Mutational analysis of a nanobody against an actinomycete DinB-like domain-containing protein

Target sequence: MASGPTVRTVDDWTEELLGQLELHWARQLRPRWEGLNDDEYFSEPAPGAWGLRWRPAGEGPDRLVGDYAVPPPEPAPVTTIGWRIRHLVGVVTGMRAMPPFAGEPFDVLGFASPPTATGALAQLDDAVARWSADVRALGASRLTDPAGPPDAAVTGWSVAGIVLHVHRELIHHGAEISLLRDLYAAGSLTAGGPRPVRGR

Starting nanobody (binder) sequence: EVQLVESGGGLVQAGGSLRLSCAASGSIRGFEYLGWYRQAPGKQRVVVASITMFGIKIYSNSVKGRFTISRDNAKNTVYLQMNSLKPEDTAVYYCWLYLGRGREYWGQGTQVTVSS

The two are predicted to dock like this:
Amino acid sequence: MASGPTVRTVDDWTEELLGQLELHWARQLRPRWEGLNDDEYFSEPAPGAWGLRWRPAGEGPDRLVGDYAVPPPEPAPVTTIGWRIRHLVGVVTGMRAMPPFAGEPFDVLGFASPPTATGALAQLDDAVARWSADVRALGASRLTDPAGPPDAAVTGWSVAGIVLHVHRELIHHGAEISLLRDLYAAGSLTAGGPRPVRGR
Amino acid sequence: EVQLVESGGGLVQAGGSLRLSCAASGSIRGFEYLGWYRQAPGKQRVVVASITMFGIKIYSNSVKGRFTISRDNAKNTVYLQMNSLKPEDTAVYYCWLYLGRGREYWGQGTQVTVSS
Repeated sequence: MASGPTVRTVDDWTEELLGQLELHWARQLRPRWEGLNDDEYFSEPAPGAWGLRWRPAGEGPDRLVGDYAVPPPEPAPVTTIGWRIRHLVGVVTGMRAMPPFAGEPFDVLGFASPPTATGALAQLDDAVARWSADVRALGASRLTDPAGPPDAAVTGWSVAGIVLHVHRELIHHGAEISLLRDLYAAGSLTAGGPRPVRGR
Repeated sequence: EVQLVESGGGLVQAGGSLRLSCAASGSIRGFEYLGWYRQAPGKQRVVVASITMFGIKIYSNSVKGRFTISRDNAKNTVYLQMNSLKPEDTAVYYCWLYLGRGREYWGQGTQVTVSS
């Protein structure tokens, strides 16, 4: 009896990491977002919140993108729910575009956010599903390999480190989305904040 | 405490190239941004190029396609390759390390002068 019954081996570490994410997603995050509407999606918790904006006229395709600055303001701004959903799509899809993952190149700063809450949740659902598939396809034997592009601060992290980072981001910012929604429902936020104005 | 030291500035003719280097005295793990600012005479210091912690490279519109930022993690060094230089690129160039939450470090700067 070298091991107890049903003990998973180290070869199951991909499923350990994904199992924890998928449990949290299915039980604690995604159900909290059912029925998210556009008023919630765009609601600004405070003046000066970062949110989604239409790209200015003449600056390329008509797209809804997120507020951004280098360096970010201090203190960090509060954000809309829409901005947080966009951030998660960017983290998940952006990481899939980096070695050792084989995803297509991805414009993390310039990709389009949907103009509706339903569209944004579908975009995030797709990103998370593709993430789970890509981690499974990579396999447990790759988890200890070095990861990350050569110029990044994460250069020399393990693949497992990158996976844990993506999972931390999903849990952390997912909880922020849920809290913002609770505060909106409790009447603690400005209801029906301004919709972004199309590029004119 | 991190110390940033720039090198590679100098005088160059328009159309020429320079490569700036910034050596860090300590490990620069966990940065949010690493990059370059410049300050032309009588102007405010502005960001020119940066790398995010995940390697996304961000350039000002005035340098896109001409400048390339990169780093060598083993040497704790960040580079700015400047091609097709113009007289309006004349400035003091500063290395910049941003750790988040207002924590940042600056080099002392290196002069770049582009003659017409």

The starting binder met the target's V70–E74 loop through Y33, W96 and Y98, and target V108 and L109 through I56 and I58. Its CDR1, CDR2 and framework lined the target's P150–V154 loop, where binder K57 formed a salt bridge with D151. Numbering is sequential along each chain. All structures and binding effects here were computed, not measured. Each trial mutated the baseline, the best design up to that point.

In trial 1, with F31N+Y33V in place, the binder was predicted to underperform the baseline by far. F31 had rested against target A153, and Y33 against target V70 and P72. The variant had no reliable pose, so the cause could not be traced.

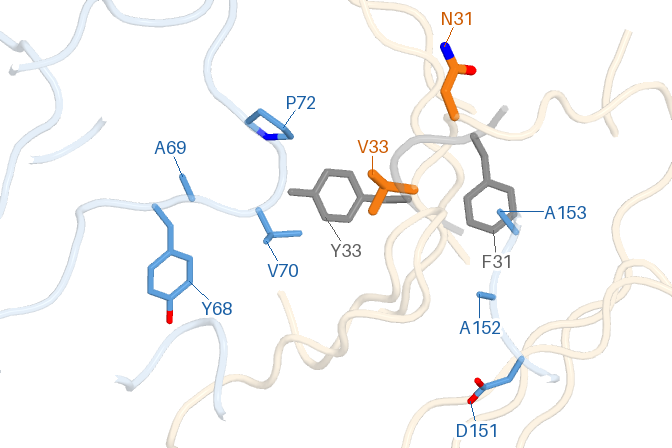
F31N+Y33V near target V70, P72 and A153, with old side chains gray, new ones orange and target residues blue. Each close-up shows one of several predicted models, with close polar atoms joined by dashes; the text counts only contacts that most of the models share.

In trial 2, the M53E variant performed on par with the baseline in the model. Of the methionine's backbone hydrogen bonds to target A153 and V154, glutamate retained that to A153. Contact through the main chain plausibly made the side chain unimportant in this pose.

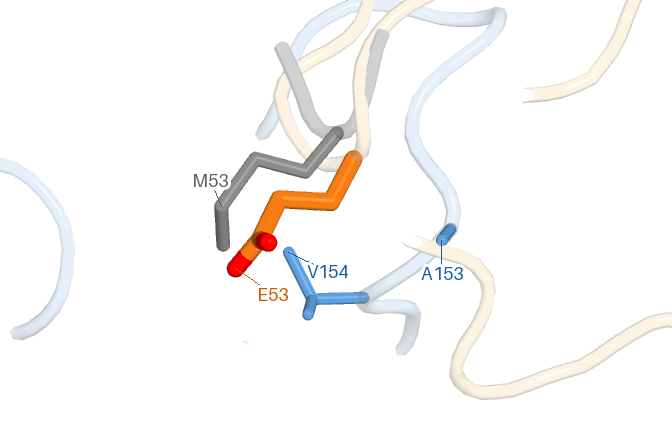
M53E beside target A153 and V154.

In trial 3, predicted affinity following G30H+F31V was essentially unchanged. H30 lost the glycine's faint contact with target A153, V31 only grazed that residue, and binder M53 lost its bond to target V154. The ring at 31 thus seemed dispensable.

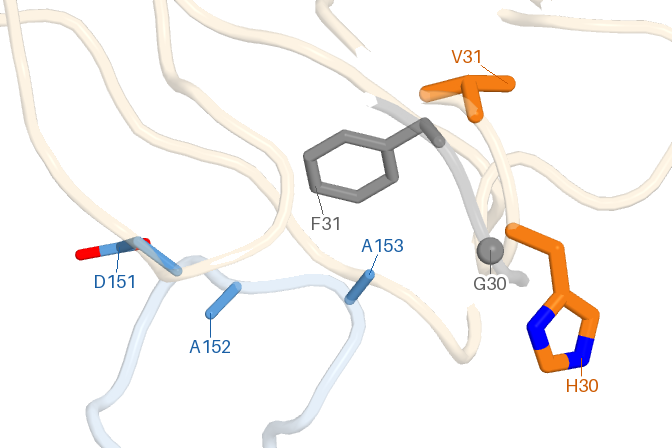
G30H+F31V near target D151, A152 and A153.

In trial 4, Y33N+M53F behaved computationally as a binder equivalent to the baseline. N33 largely gave up the tyrosine's packing on target V70 and P72, while F53 lay against target A153 and V154 and kept the backbone bond to A153. Gains and losses may have cancelled.

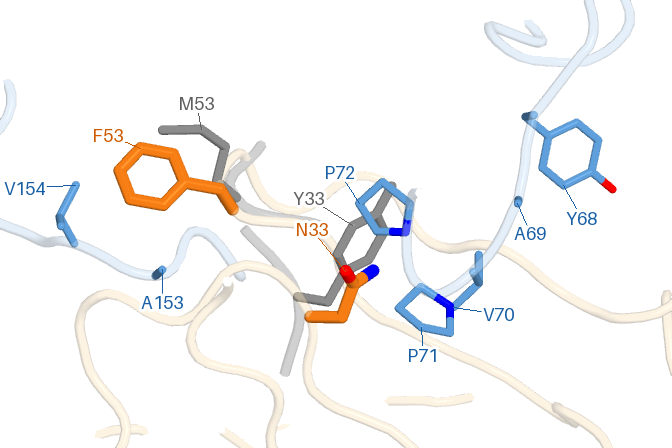
Y33N+M53F with target V70–P72, A153 and V154.

In trial 5, T52I+R101S produced tighter predicted binding and became the baseline. Threonine had only brushed target A152, whereas I52 packed against target V70 and L109, nonpolar partners suited to isoleucine. Binder F54 gained target V91 and G94, and M53 lost its backbone bonds. Position 101 stayed marginal to target E74, so I52 was the likelier contributor, although it was not tested alone.

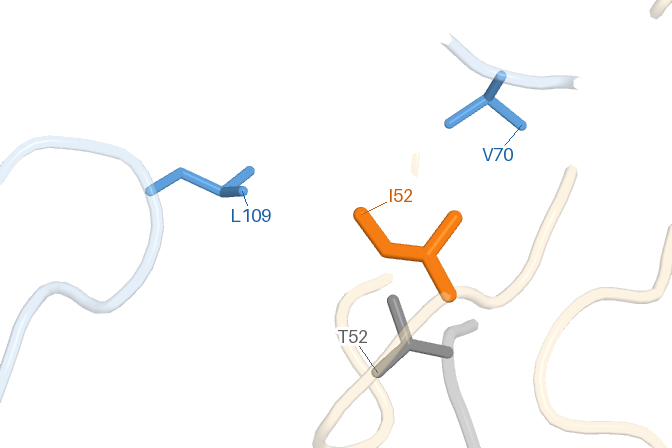
T52I with target V70 and L109.

In trial 6, the binder carrying R29S+E32D+S101P+R103L was expected to underperform the baseline. S29 preserved the hydrogen bond to the target T155 backbone, and the other positions had little contact before or after. The cost may have been indirect, as binder I51 and K57 lost their packing on target D151.

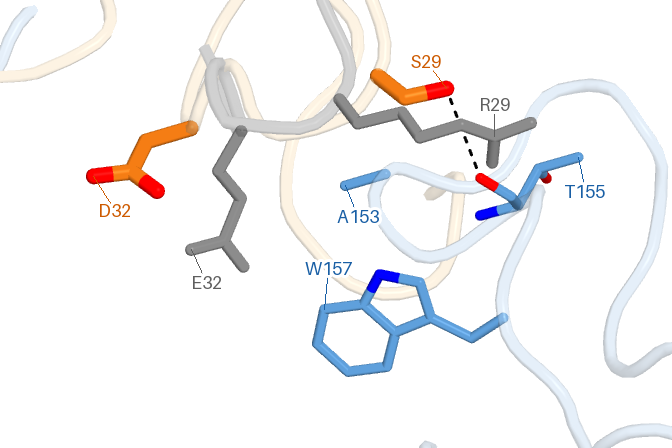
R29S+E32D near target A153, T155 and W157.

In trial 7, the K57S variant performed worse than the baseline in the model. Lysine had both packed against target D151 and paired with its charge, and the short, neutral serine did neither. Binder I52 also lost target V70. This single mutation suggested that the salt bridge helped hold the interface together.

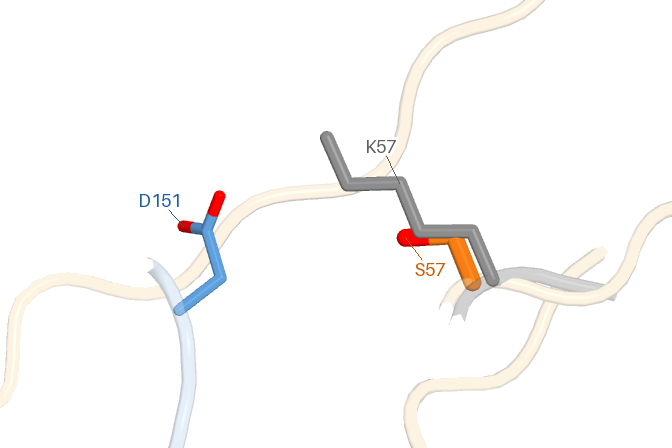
K57S beside target D151.

In trial 8, predicted affinity following G30N+S50N+I58E+E104N was higher, and all four mutations were carried forward. N50 packed on target V70, which serine had only skimmed, and E58 exchanged a faint V70 contact for a hydrogen bond to target Y68. N104 packed against and hydrogen-bonded to target E74, which the like-charged glutamate had not engaged. Position 30 remained out of contact, while binder Y37 gained target V70 and P71. Charge removal near E74 plausibly helped, but no mutation was isolated.

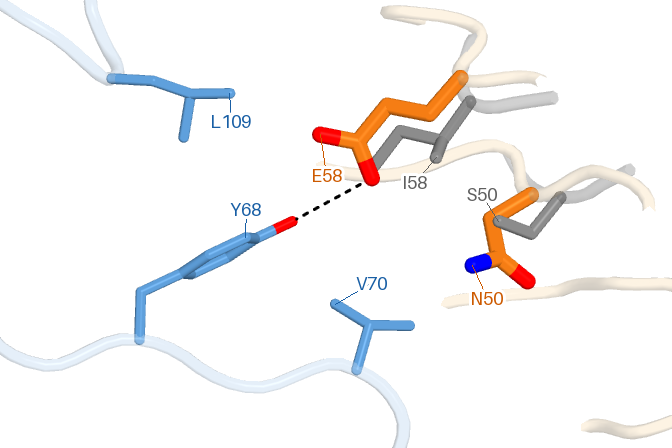
S50N+I58E with target Y68, V70 and L109.

In trial 9, I52L+E58L+Y98R+N104T behaved as a severely compromised binder in the model. L52 lost the isoleucine's contacts with target V70 and L109, which L58 took up in place of the bond to target Y68. R98 stayed on target P72 and added a salt bridge to target E74, but T104 lost E74 altogether. Binder M53 and F54 also shed contacts, suggesting a wider displacement that the new ion pair could not offset.

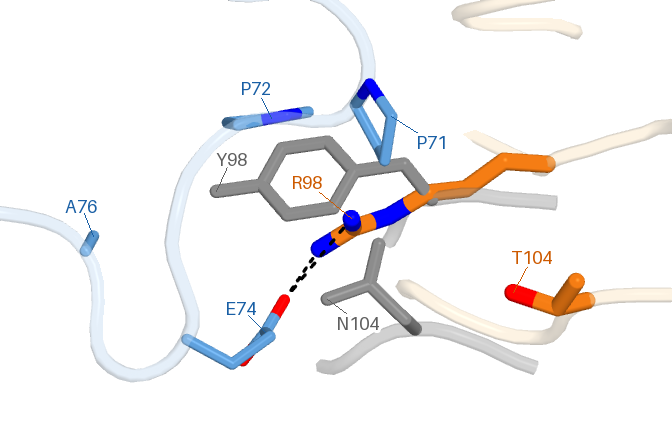
Y98R+N104T near target P71, P72 and E74.

In trial 10, I51G+F54Y+R103D+N104D produced weaker predicted binding. G51 had no side chain to pack on target D151. F54 had occupied a nonpolar patch of target V91, G94, M95, M98 and V108, whereas Y54 kept only V91 and M95 while hydrogen-bonding to target H165. Both aspartates lost touch with target E74, possibly through charge repulsion. Any of these changes could have contributed.

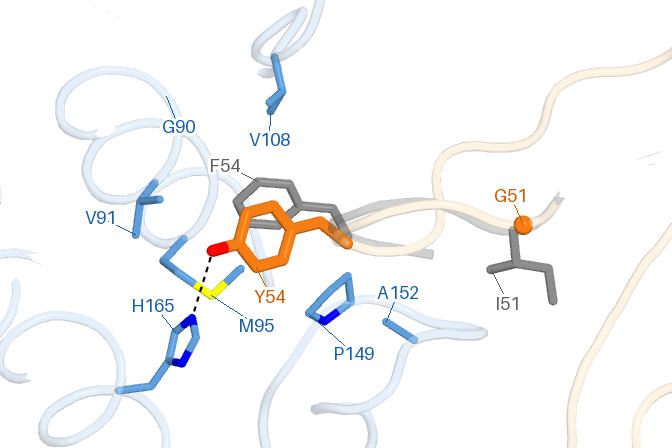
I51G+F54Y with target V91, M95, V108, A152 and H165.

In trial 11, with R29F in place, the binder was predicted to outbind the baseline and replaced it. Arginine had hydrogen-bonded to the target backbone at A153 and T155, yet phenylalanine made no stable contact. Instead, binder N30 packed on and bonded to target A153, and N104 bonded to the target P72 backbone, while E58 lost target Y68. The benefit was presumably indirect, arising from how the loops settled.

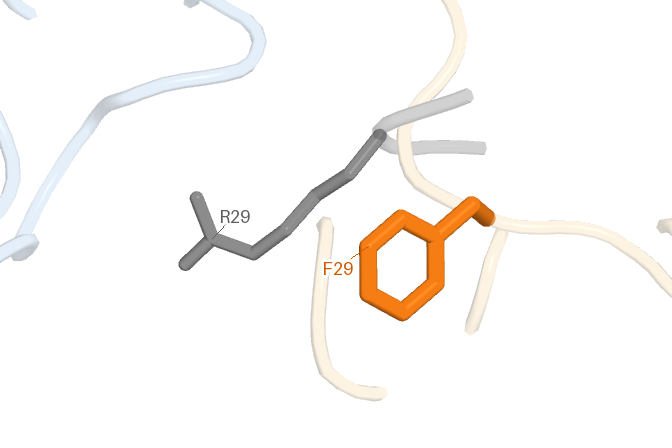
R29F, with the earlier binder superimposed on the variant's pose and no target residue near enough to be drawn.

In trial 12, the Y33D variant performed about as well as the baseline in the model. Aspartate gave up the ring's packing on target P72, and binder N30 lost its bond to target A153, while N104 regained target E74. As in trial 4, Y33 appeared replaceable.

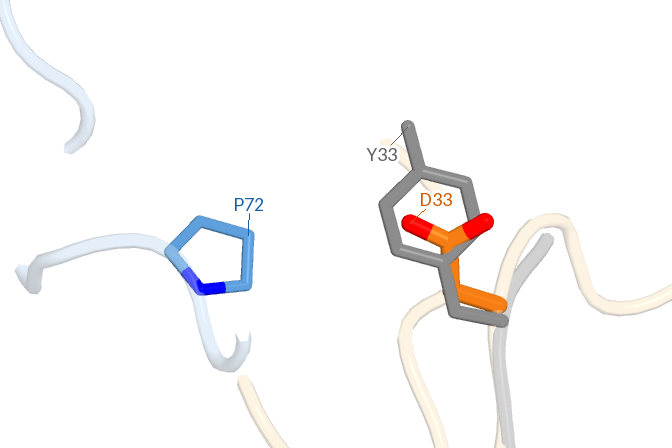
Y33D beside target P72.

In trial 13, predicted affinity following G102R was lower. Glycine had lain lightly against target P73, E74 and A76. Arginine only grazed E74, forming no salt bridge, and binder N104 lost its bond to target P72. A side chain here may have disturbed the CDR3 conformation.

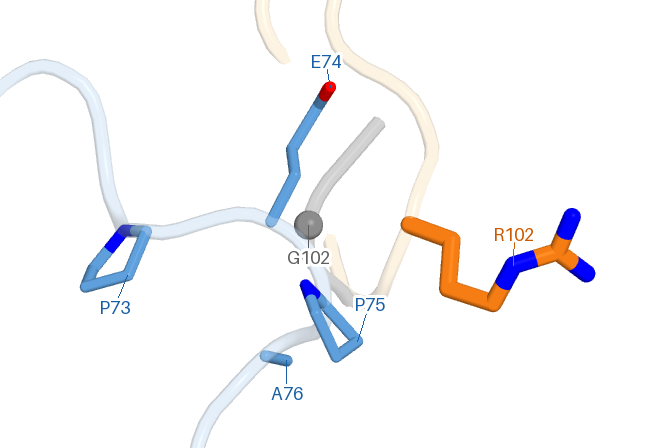
G102R beside target P73–A76.

In trial 14, Y33L+G55R behaved computationally as a much poorer binder. Y33 had packed on target P72, and G55 had skirted target P150–A152. No dependable pose was obtained. Since position 33 had tolerated other residues, crowding by R55 was a plausible but unproven cause.

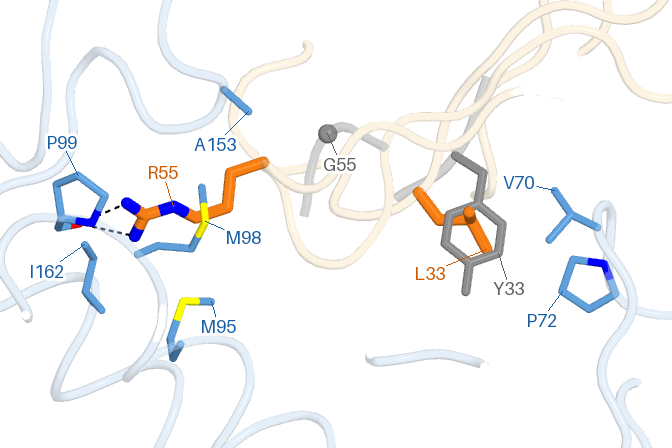
Y33L+G55R near target V70, P72, M95, M98 and A153.

In trial 15, N30V+M53I+S101D+N104Y produced far weaker predicted binding. V30 traded the bond to target A153 for packing on target W157, and I53 lost the methionine's firm contact with target V108 and L109. D101 lost a faint contact with target A76. Y104 lay against target P71, P72 and E74 without the asparagine's hydrogen bond, while binder W96 and W106 lost proline contacts. The added bulk apparently did not compensate for these losses.

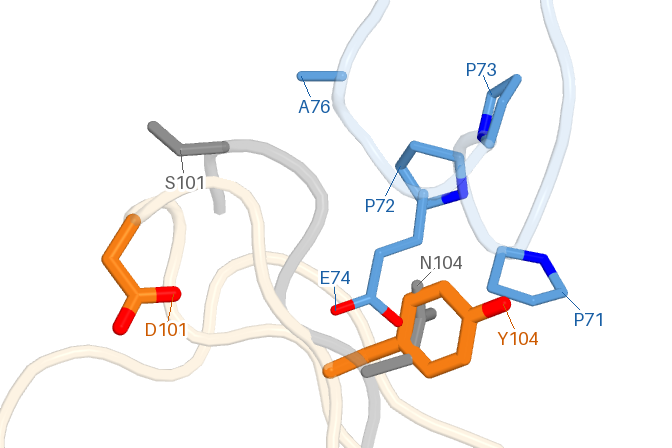
S101D+N104Y with target P71–E74 and A76.

In trial 16, with G102D in place, the binder was expected to underperform the baseline. Aspartate improved on the glycine's light contacts, packing on target P75 and bonding to the target A76 backbone, but binder N104 again lost its bond to target P72. That both charges fared worse suggested a need for glycine's small size or flexibility.

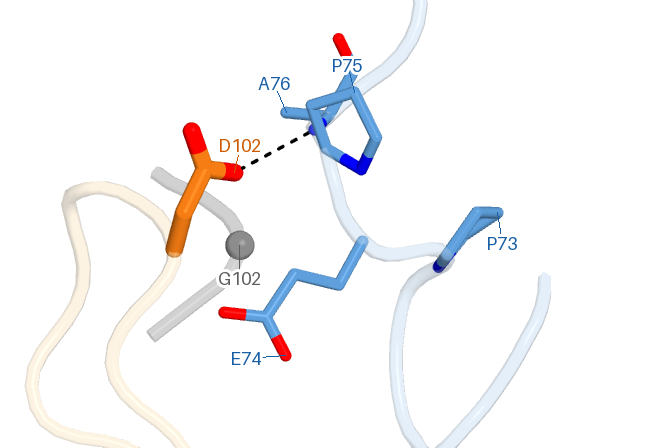
G102D beside target P73–A76.

In trial 17, the N30A+I51V+I56K+Y98N variant performed worse than the baseline in the model. A30 lost the asparagine's packing and hydrogen bond at target A153, and the shorter V51 loosened on target D151. Position 56 stayed peripheral to target V108, and N98 still packed on target P72. Binder I52 and M53 lost target V70 and L109, respectively, so the cost may have been spread across the interface.

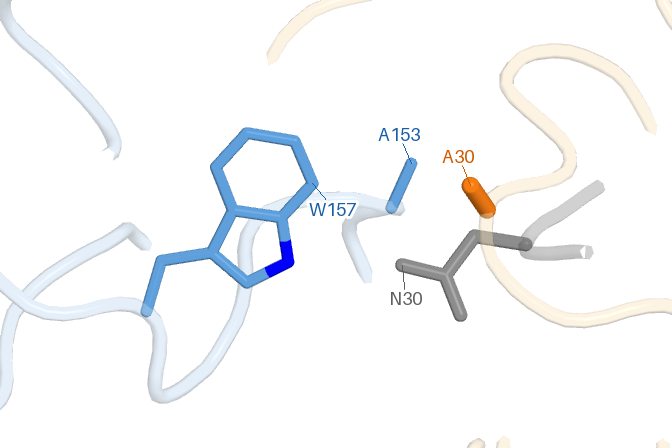
N30A near target A153 and W157.

The best design was therefore that of trial 11, carrying R29F+G30N+S50N+T52I+I58E+R101S+E104N. It had a confidently modelled interface and was predicted to bind far better than the starting nanobody.

Final sequence: EVQLVESGGGLVQAGGSLRLSCAASGSIFNFEYLGWYRQAPGKQRVVVANIIMFGIKEYSNSVKGRFTISRDNAKNTVYLQMNSLKPEDTAVYYCWLYLGSGRNYWGQGTQVTVSS

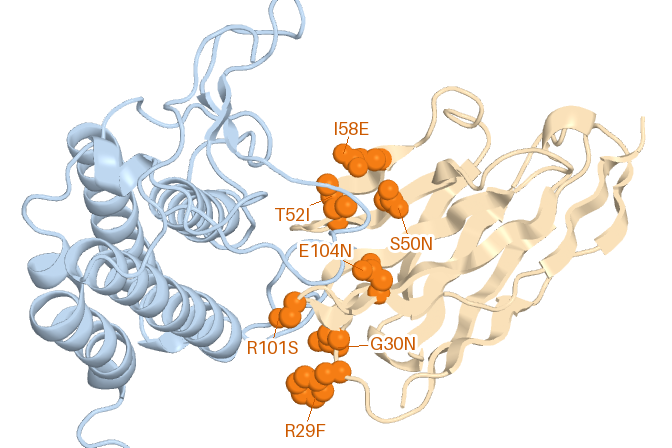
The final complex, with the target pale blue, the binder pale orange and side chains differing from the start as orange spheres.

Overall, the predictions favored nonpolar CDR2 side chains on the target's hydrophobic surface: I52 on V70, M53 on V108 and L109, and F54 on V91, G94, M95, M98 and V108. At target D151 they favored the positive charge of binder K57, flanked by packing from I51 and R71. Binder Y37, N50, W96, Y98 and W106, mostly aromatic, covered target V70–P72. Neutral amides suited the exposed target backbone, with binder N30 and N73 bonding around A153 and N104 at P72. Binder position 29 did better with phenylalanine than arginine despite making no stable contact, and position 33 accepted small polar residues.

Single mutations argued against removing the lysine at binder position 57 or placing a charged side chain at G102. Less certainly, because they came only in combination, the predictions disfavored shrinking I51, altering I52 or F54, adding bulk at G55, and replacing N30 or N104 with the residues tried. New local contacts did not improve predicted binding when established ones were lost elsewhere in trials 9, 15 and 16.